Stepwise mutation of a minibinder against a bacterial cold shock domain-containing protein

The target was a bacterial cold shock domain-containing protein.

Target sequence: MEESRVAGTVKWFSDGKGYGFITRDEGKDVFVHFSGIRAGGPRSLSEGDKVEFSIETDQRGPRATDLVVTESAPRQSYSRW

Starting binder sequence: SPEVRRRIKILIKKLDKILRRLGLEEERRAVVRAYKEGKYKELVEAATKAAKHLDEKDVFVVMRLVYLAQMEQ

Predicted structure:
């Protein structure tokens, strides 16, 4: 079964654990592991990043695969240090 | 569906046990409250937030729970 590309926004991602969740539409969250990020891309994501990905489903459930960042989250404007 | 709700209940019991073991009481109470009130959108939010604290093997419980809860929304 082929999976279409979907867009979403990174809800949170843990650098230390290497996974997080992406929100698509109102309450439709998808799990992402760093290995699902497209080869050559970042090993980590930031909250608010806009992403595009495929959904692959296995016995553990659906997860984001072949994920690319389409728009990086804005930096916090008060971050002066 | 009754079958999906049964699977959700099993996963909630697993997640409750995990959160108790890790001492994550605020997260646990939020998940359990949302489930008991039948508020599956809130359940997804609470479970996904709690997942920040879980290791990879335990986070799959949340991954499955979120998938099934979204089917009941």
């Amino acid at each position: 079964m082929e999976e279409s590309r979907v867009a979403g926004t990174v809800k949170w991602f843990s650098d230390g654990k290497g996974y997080g969740f992406i929100t698509r539409d109102e309450g439709k969250d998808v799990f992402v592991h760093f290995s699902g990020i497209r080869a050559g891309g970042p090993r980590s994501l930031s909250e608010g990043d806009k992403v595009e990905f495929s959904i692959e489903t296995d016995q553990r459930g659906p997860r984001a695969t072949d994920l690319v960042v389409t728009e990086s989250a804005p930096r916090q404007s008060y971050s002066r240090w | 569906s009754p079958e999906v709700r049964r699977r959700i209940k099993i996963l909630i019991k697993k997640l409750d046990k995990i959160l108790r073991r890790l001492g994550l009481e605020e997260e646990r109470r939020a998940v359990v409250r949302a489930y008991k009130e039948g508020k599956y959108k809130e359940l997804v939010e609470a479970a996904t937030k709690a997942a920040k604290h879980l290791d990879e093997k335990d986070v799959f419980v949340v991954m499955r729970l979120v998938y099934l809860a979204q089917m009941e929304q």

All structures and changes in binding described here were computed predictions, not measurements.

Round 1 introduced two binder mutations, Asp55Leu and Met63Gln. Asp55, in the loop between helices 3 and 4, had made a backbone hydrogen bond to target Tyr19, while Met63, in helix 4, had lain against target Phe31, Arg60 and Gly61. The variant was predicted to gain affinity and became the working design. Leu55 only grazed target Lys17 and Tyr19, whereas Gln63 stayed against target Phe31 and Arg60 and added hydrogen bonds to the target backbone at Gly61 and Pro62. Binder Ala51 and Glu56 also gained hydrogen bonds to target Tyr19 and His33, respectively. Glutamine has roughly the reach of methionine but ends in an amide, which plausibly suited the backbone of this target loop, although the round did not separate the two mutations.

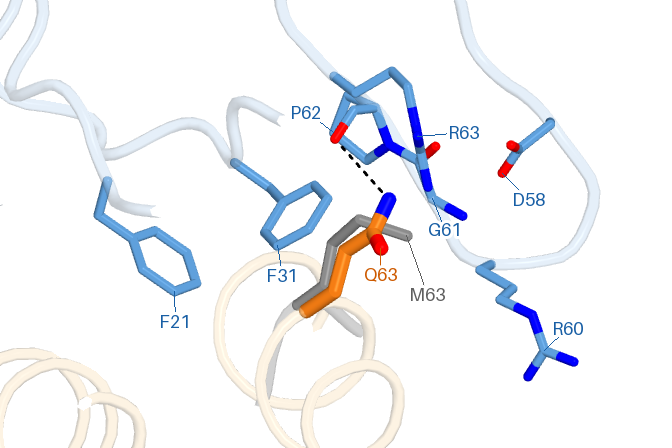
Met63Gln near target Phe31, Arg60, Gly61 and Pro62, with the old side chain in gray, the new one in orange and target residues in blue. The close-ups each come from a single predicted structure, whose polar contacts are dashed; the text goes by what most predictions agree on, which may be fewer bonds.

Round 2 tested Tyr67Asn in helix 4, where the tyrosine had rested on target Pro62. Applied to the working design, the mutation was computed to be binding-neutral, and it was not kept. Asn67 still met the proline, suggesting that this contact did not require an aromatic ring.

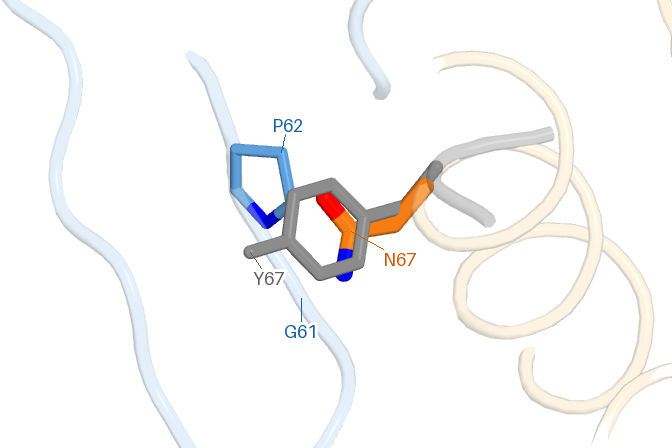
Tyr67Asn beside target Gly61 and Pro62.

Round 3 made Ala51Phe in helix 3. The alanine had sat against target Trp12 and formed a backbone hydrogen bond to target Tyr19. The predicted verdict was greatly reduced binding, so Ala51 stayed. The variant could not be placed reliably on the target, leaving its contacts unknown. A likely explanation was that the helix approached the target's aromatic residues closely enough to admit a methyl group but not a phenyl ring.

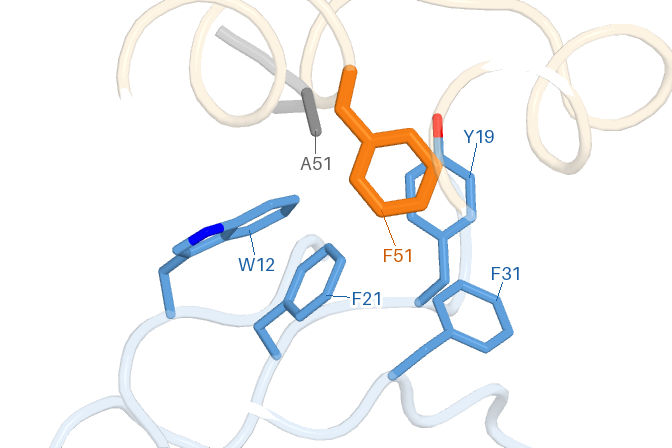
Ala51Phe with target Trp12, Tyr19, Phe21 and Phe31.

In round 4, Lys52Ile changed the next residue of helix 3, which had also touched target Trp12. With this mutation, the binder was expected to rank alongside the working design, which was left as it was. Ile52 preserved the contact, probably because its hydrocarbon side chain could stand in for the aliphatic stem of lysine.

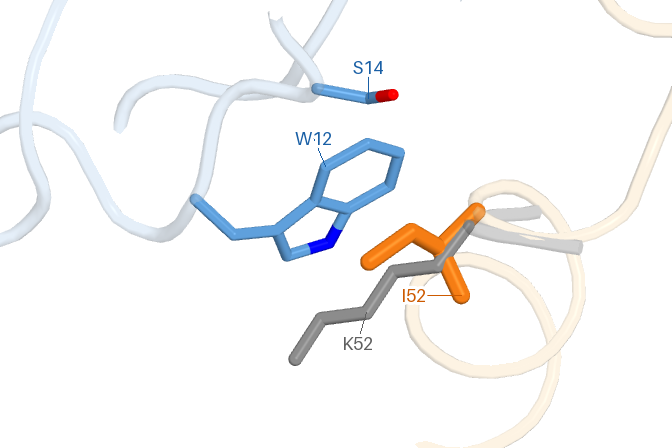
Lys52Ile near target Trp12 and Ser14.

Round 5 examined Arg64Gln in helix 4, where the binder's arginine had lain against target Arg60. The variant was predicted to keep the affinity of the working design and was not adopted. Gln64 remained against that residue and hydrogen-bonded to the backbone of target Gln59. Adding this bond and removing a positive charge beside a target arginine apparently brought no net benefit.

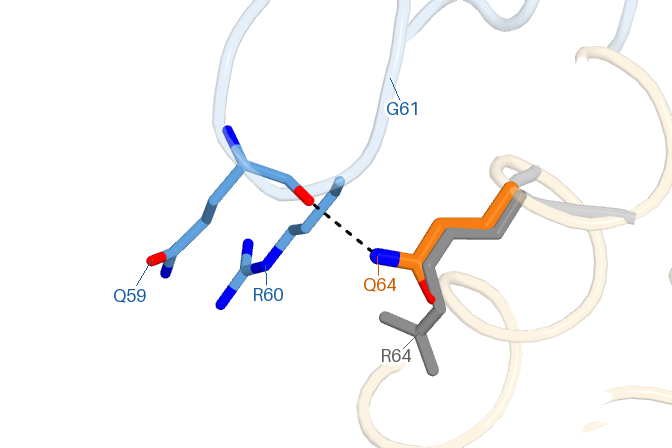
Arg64Gln with target Gln59, Arg60 and Gly61.

Round 6 introduced Val62Leu at a helix 4 position that had contacted Phe21, on a target strand. In the prediction, the mutation strongly disfavored binding, and it was discarded. Leu62 held no persistent contact with the target, although binder Lys52 gained a backbone hydrogen bond to target Lys17. Both side chains are hydrophobic, so shape was the likely cause: leucine is longer and branches farther from the backbone, and it may not have fitted where valine met the ring.

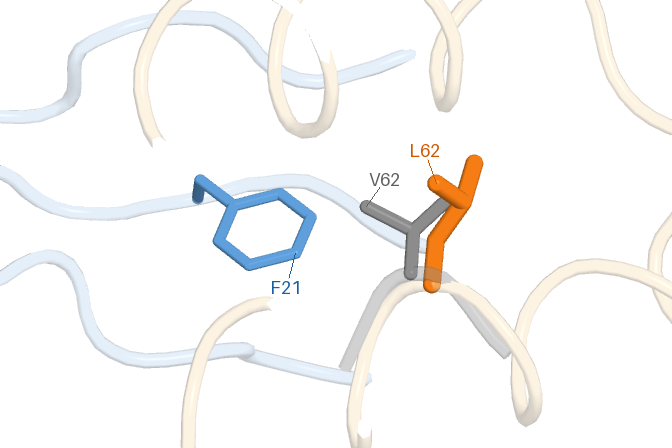
Val62Leu beside target Phe21.

Round 7 placed Val66Trp one turn along helix 4, where the valine likewise touched target Phe21 in the working design. The computed verdict was much weaker binding, and Val66 was retained. No dependable bound arrangement emerged. The bulky indole may have prevented helix 4 from settling onto the target's strands.

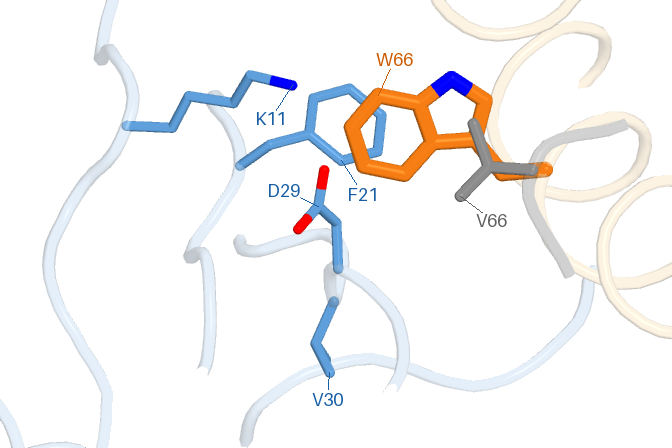
Val66Trp with target Lys11, Phe21, Asp29 and Val30.

Round 8 tested Thr48Ile in helix 3. The threonine had hydrogen-bonded to target Lys11, made a backbone hydrogen bond to target Trp12 and touched target Phe21. With Thr48Ile, the binder was predicted to rank above the working design, and the mutation was carried forward. Ile48 gave up the bond to Lys11, kept the backbone bond and nestled against target Trp12, Phe21 and Asp29. Isoleucine is beta-branched like threonine but larger and nonpolar, and better coverage of the aromatic rings probably outweighed the loss of the hydroxyl.

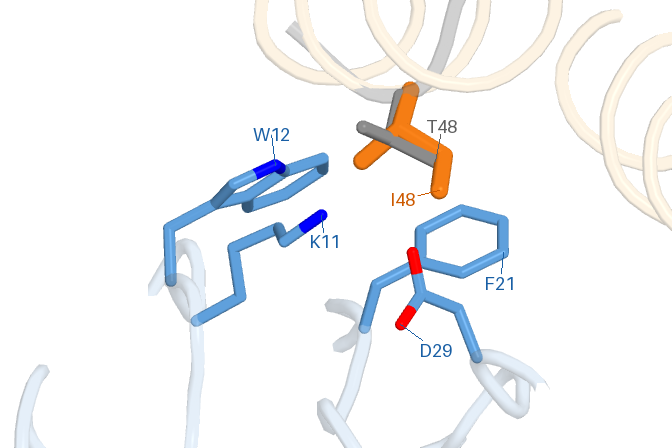
Thr48Ile among target Lys11, Trp12, Phe21 and Asp29.

In round 9, Lys57Pro replaced a residue near the start of helix 4 that had no lasting target contact. The variant was expected to match the working design in affinity and was set aside. Pro57 also stayed off the target. Nearby, binder Leu55 gained contact with target Lys17, while binder His53 lost its backbone bond to that lysine, and binder Ala51 and Glu56 lost interactions with target Tyr19. Proline is often tolerated in the first turn of a helix, which may explain why these shifts had no net effect.

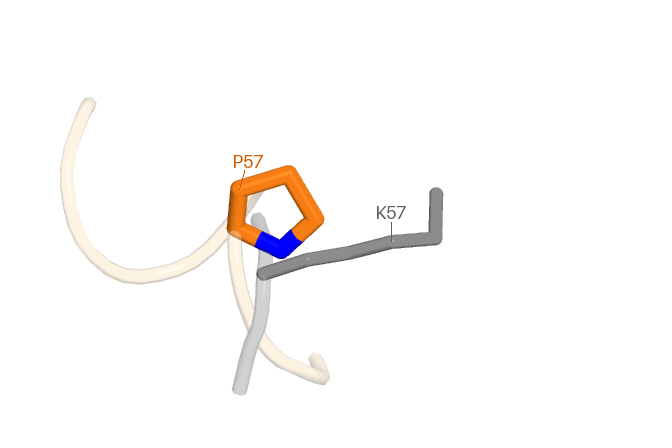
Lys57Pro, with no target residue near enough to be shown.

Round 10 combined Ala51Met and Arg64Lys. Binder Ala51 had contacted target Trp12 and Tyr19, and binder Arg64 had shared a backbone-to-backbone hydrogen bond with target Arg60. Applied together, the mutations were modelled as strongly disfavoring binding, and neither was kept. The complex was too uncertain for contacts to be assigned. Crowding at position 51 would agree with the Ala51Phe result, but a contribution from Lys64 could not be excluded.

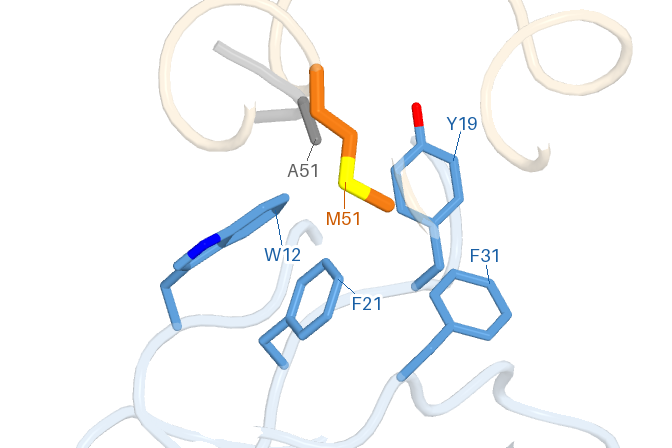
Ala51Met with target Trp12, Tyr19, Phe21 and Phe31.

Round 11 paired Lys52Phe with Leu54Asn. Lys52 had leaned on target Trp12, and Leu54, in the binder loop, had made backbone hydrogen bonds to target Lys17 and Tyr19. The predicted verdict was sharply reduced binding, and the pair was dropped. Phe52 still met Trp12, but Asn54 merely touched Lys17. Binder Ile48 and His53 also lost backbone bonds to the target, and binder Glu56 left target Tyr19, although binder Leu55 gained a backbone bond to it. Replacing leucine with a polar residue may have reshaped the loop, though neither mutation was tested alone.

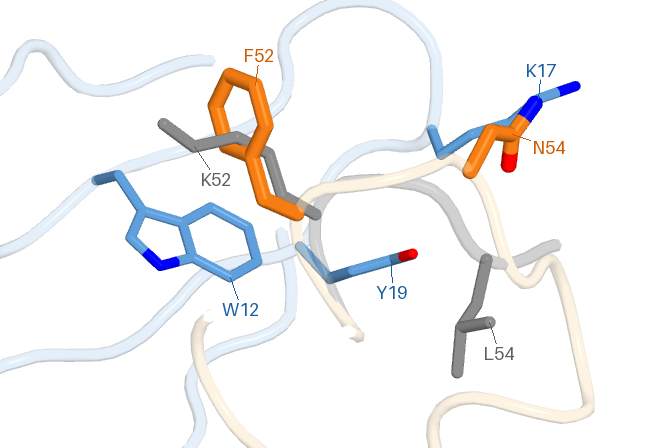
Lys52Phe and Leu54Asn near target Trp12, Lys17 and Tyr19.

Round 12 made Tyr67Ala in helix 4, where the tyrosine now lay against target Gly61 and Pro62. With this mutation, the binder was computed to rank above the working design and replaced it. Ala67 kept the proline contact, and binder Gln63 gained a hydrogen bond to the backbone of target Arg60 as binder Arg64 lost its own. A very small side chain may have let the target loop settle around Gln63. Alanine also favors helices more than asparagine does, which could explain why Tyr67Asn had brought no similar gain.

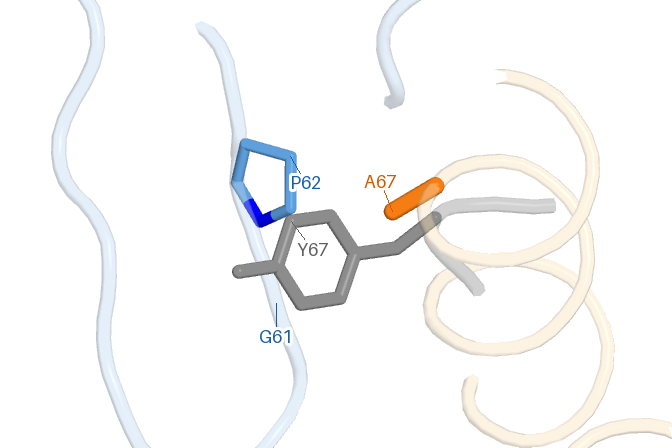
Tyr67Ala beside target Gly61 and Pro62.

Round 13 combined Leu54Tyr and Arg64Thr. Leu54 had formed backbone bonds to target Lys17 and Tyr19, while Arg64 had touched target Arg60 and bonded to the backbone of target Gln59. The variant was predicted to lose much of its affinity and was rejected. Tyr54 kept only the bond to Tyr19. Thr64 hydrogen-bonded to the backbone of target Arg60, and binder Gln63 lost its bond there. Either a disturbed binder loop or the altered bonding along helix 4 could have been responsible.

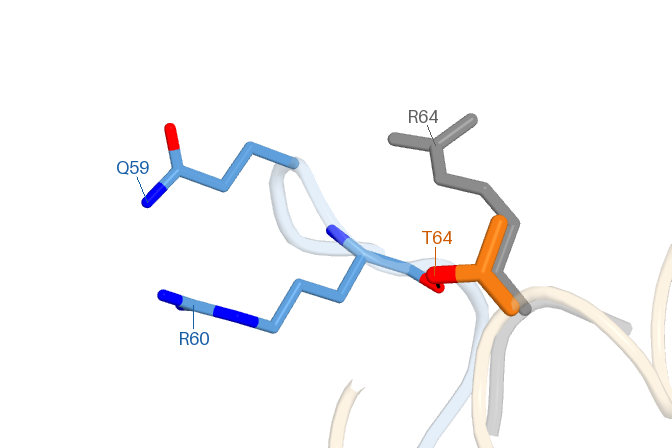
Arg64Thr with target Gln59 and Arg60.

Round 14 tested Glu3Met in helix 1, at a position without stable target contact. The mutation was binding-neutral in the prediction and was not retained. Met3 did not engage the target either, consistent with a site outside the interface.

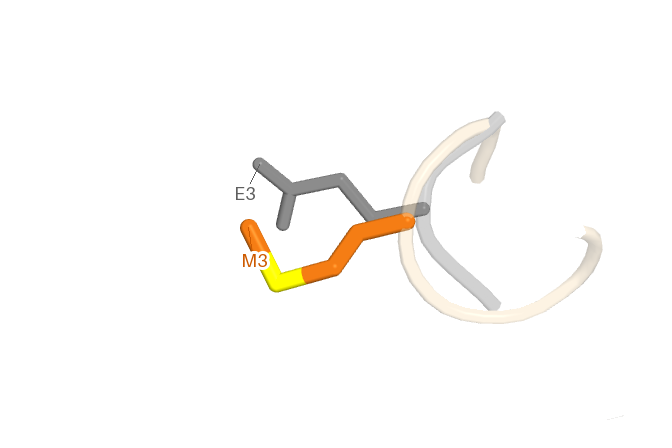
Glu3Met, with no target residue close enough to appear.

Round 15 introduced Gln63Asp and Arg64Ile in helix 4. Gln63 had lain against target Phe31 and Arg60 and bonded to the target backbone from Arg60 to Pro62, while Arg64 had contacted target Gln59 and Arg60. The computed verdict was a large loss of binding, and the working design stood. No trustworthy placement of the variant was obtained. Aspartate is shorter than glutamine and cannot donate hydrogen bonds to backbone carbonyls, which offered a plausible reason, although the effect of Ile64 was not isolated.

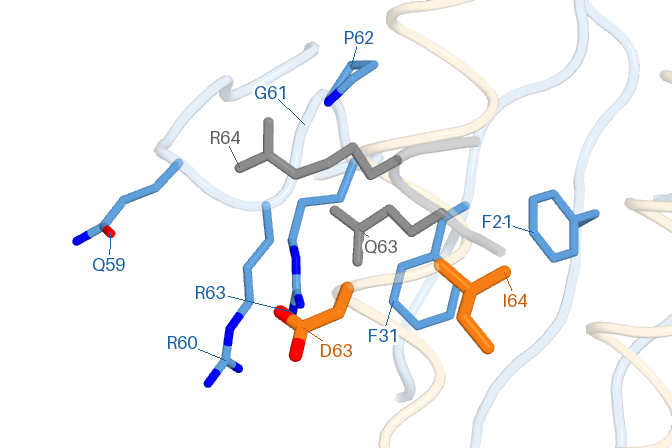
Gln63Asp and Arg64Ile, overlaid on the working design's pose, near target Phe31, Gln59, Arg60, Gly61 and Pro62.

In round 16, Glu26Arg reversed a charge in helix 2, where the glutamate had made no sustained target contact. The resulting binder was expected to rank level with the working design and was not carried forward. Arg26 also remained clear of the target, so the charge at this site appeared to matter little.

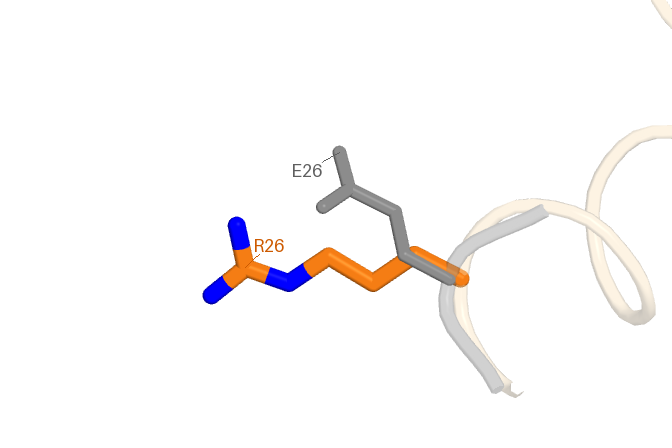
Glu26Arg, with no target residue within the view.

Round 17 made Ile48Tyr in helix 3. The isoleucine had contacted target Trp12, Phe21 and Asp29, with a backbone bond to Trp12. The variant was predicted to lose affinity heavily, and Ile48 stayed. Tyr48 touched the same residues and target Lys11, and it hydrogen-bonded to Asp29, but the backbone bond disappeared. Binder Glu45 lost both its salt bridge with target Lys11 and its proximity to the like-charged Asp29, and binder Leu54 lost its bond to target Lys17. Meanwhile, binder Glu56 gained packing against target Phe31 and His33 and a salt bridge with target Arg63. The large ring probably shifted the binder into a poorer fit that the new contacts could not offset.

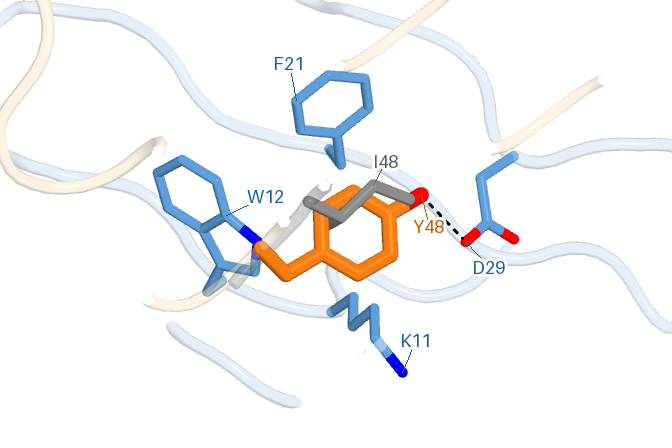
Ile48Tyr among target Lys11, Trp12, Phe21 and Asp29.

Round 18 tested Leu55Asp, restoring the starting loop residue where leucine had only brushed target Lys17 and Tyr19. Applied to the working design, the reversal was predicted to be binding-neutral, and Leu55 remained. Asp55 touched the same residues just as lightly, and binder Gln63 lost its bond to the backbone of target Arg60. This tolerance suggested that Met63Gln had supplied the gain in round 1, although the reversal was made in a later background. It also cautioned against attributing the gain in round 12 to the Arg60 bond alone.

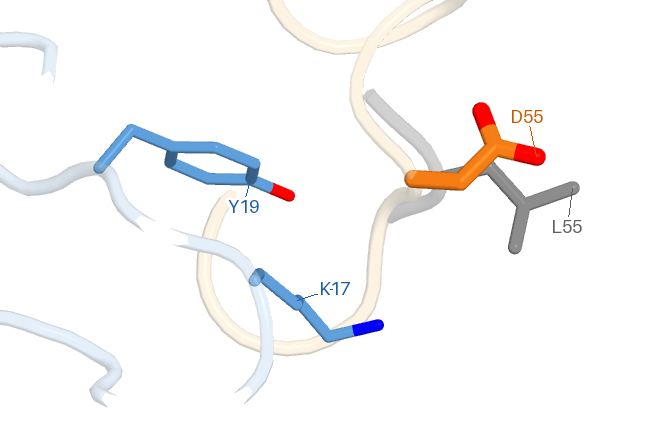
Leu55Asp near target Lys17 and Tyr19.

The best design was the working design from round 12, which carried Thr48Ile, Asp55Leu, Met63Gln and Tyr67Ala. It was predicted to bind far better than the starting design, and its interface was modelled with confidence.

Final binder sequence: SPEVRRRIKILIKKLDKILRRLGLEEERRAVVRAYKEGKYKELVEAAIKAAKHLLEKDVFVVQRLVALAQMEQ

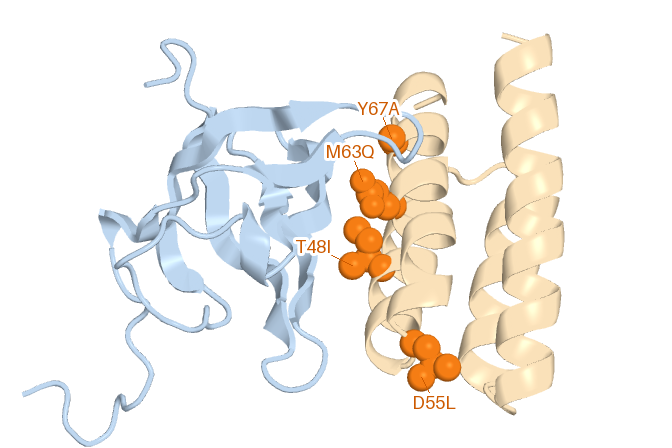
The final complex, with the target in pale blue, the binder in pale orange and the side chains that differ from the start as orange spheres.

Overall, the predictions favored a binder that covered the target's aromatic strand residues, Trp12, Tyr19, Phe21 and Phe31, with compact nonpolar side chains from helices 3 and 4. On the binder, this meant isoleucine at position 48, alanine at 51 and valine at 62 and 66, supported by Val59, which was never varied. Against the target loop around Arg60 and Gly61 and the adjoining Pro62, they favored glutamine at binder position 63, whose amide could bond to the target backbone, and alanine at 67. The favored design also kept the backbone bonds of binder Leu54 to target Lys17 and Tyr19, along with untested polar contacts from binder Glu45, Glu56 and Gln70 to target Lys11, His33 and Asp29, respectively.

The predictions argued most clearly against excess bulk over the aromatic surface, whether tyrosine at binder position 48, phenylalanine at 51, tryptophan at 66 or even leucine at 62. Replacing Leu54, or placing methionine at 51 or aspartate at 63, was also disfavored, though only in paired mutations. The single substitutions tried at binder positions 3, 26, 52, 55, 57 and 64 left predicted binding about the same.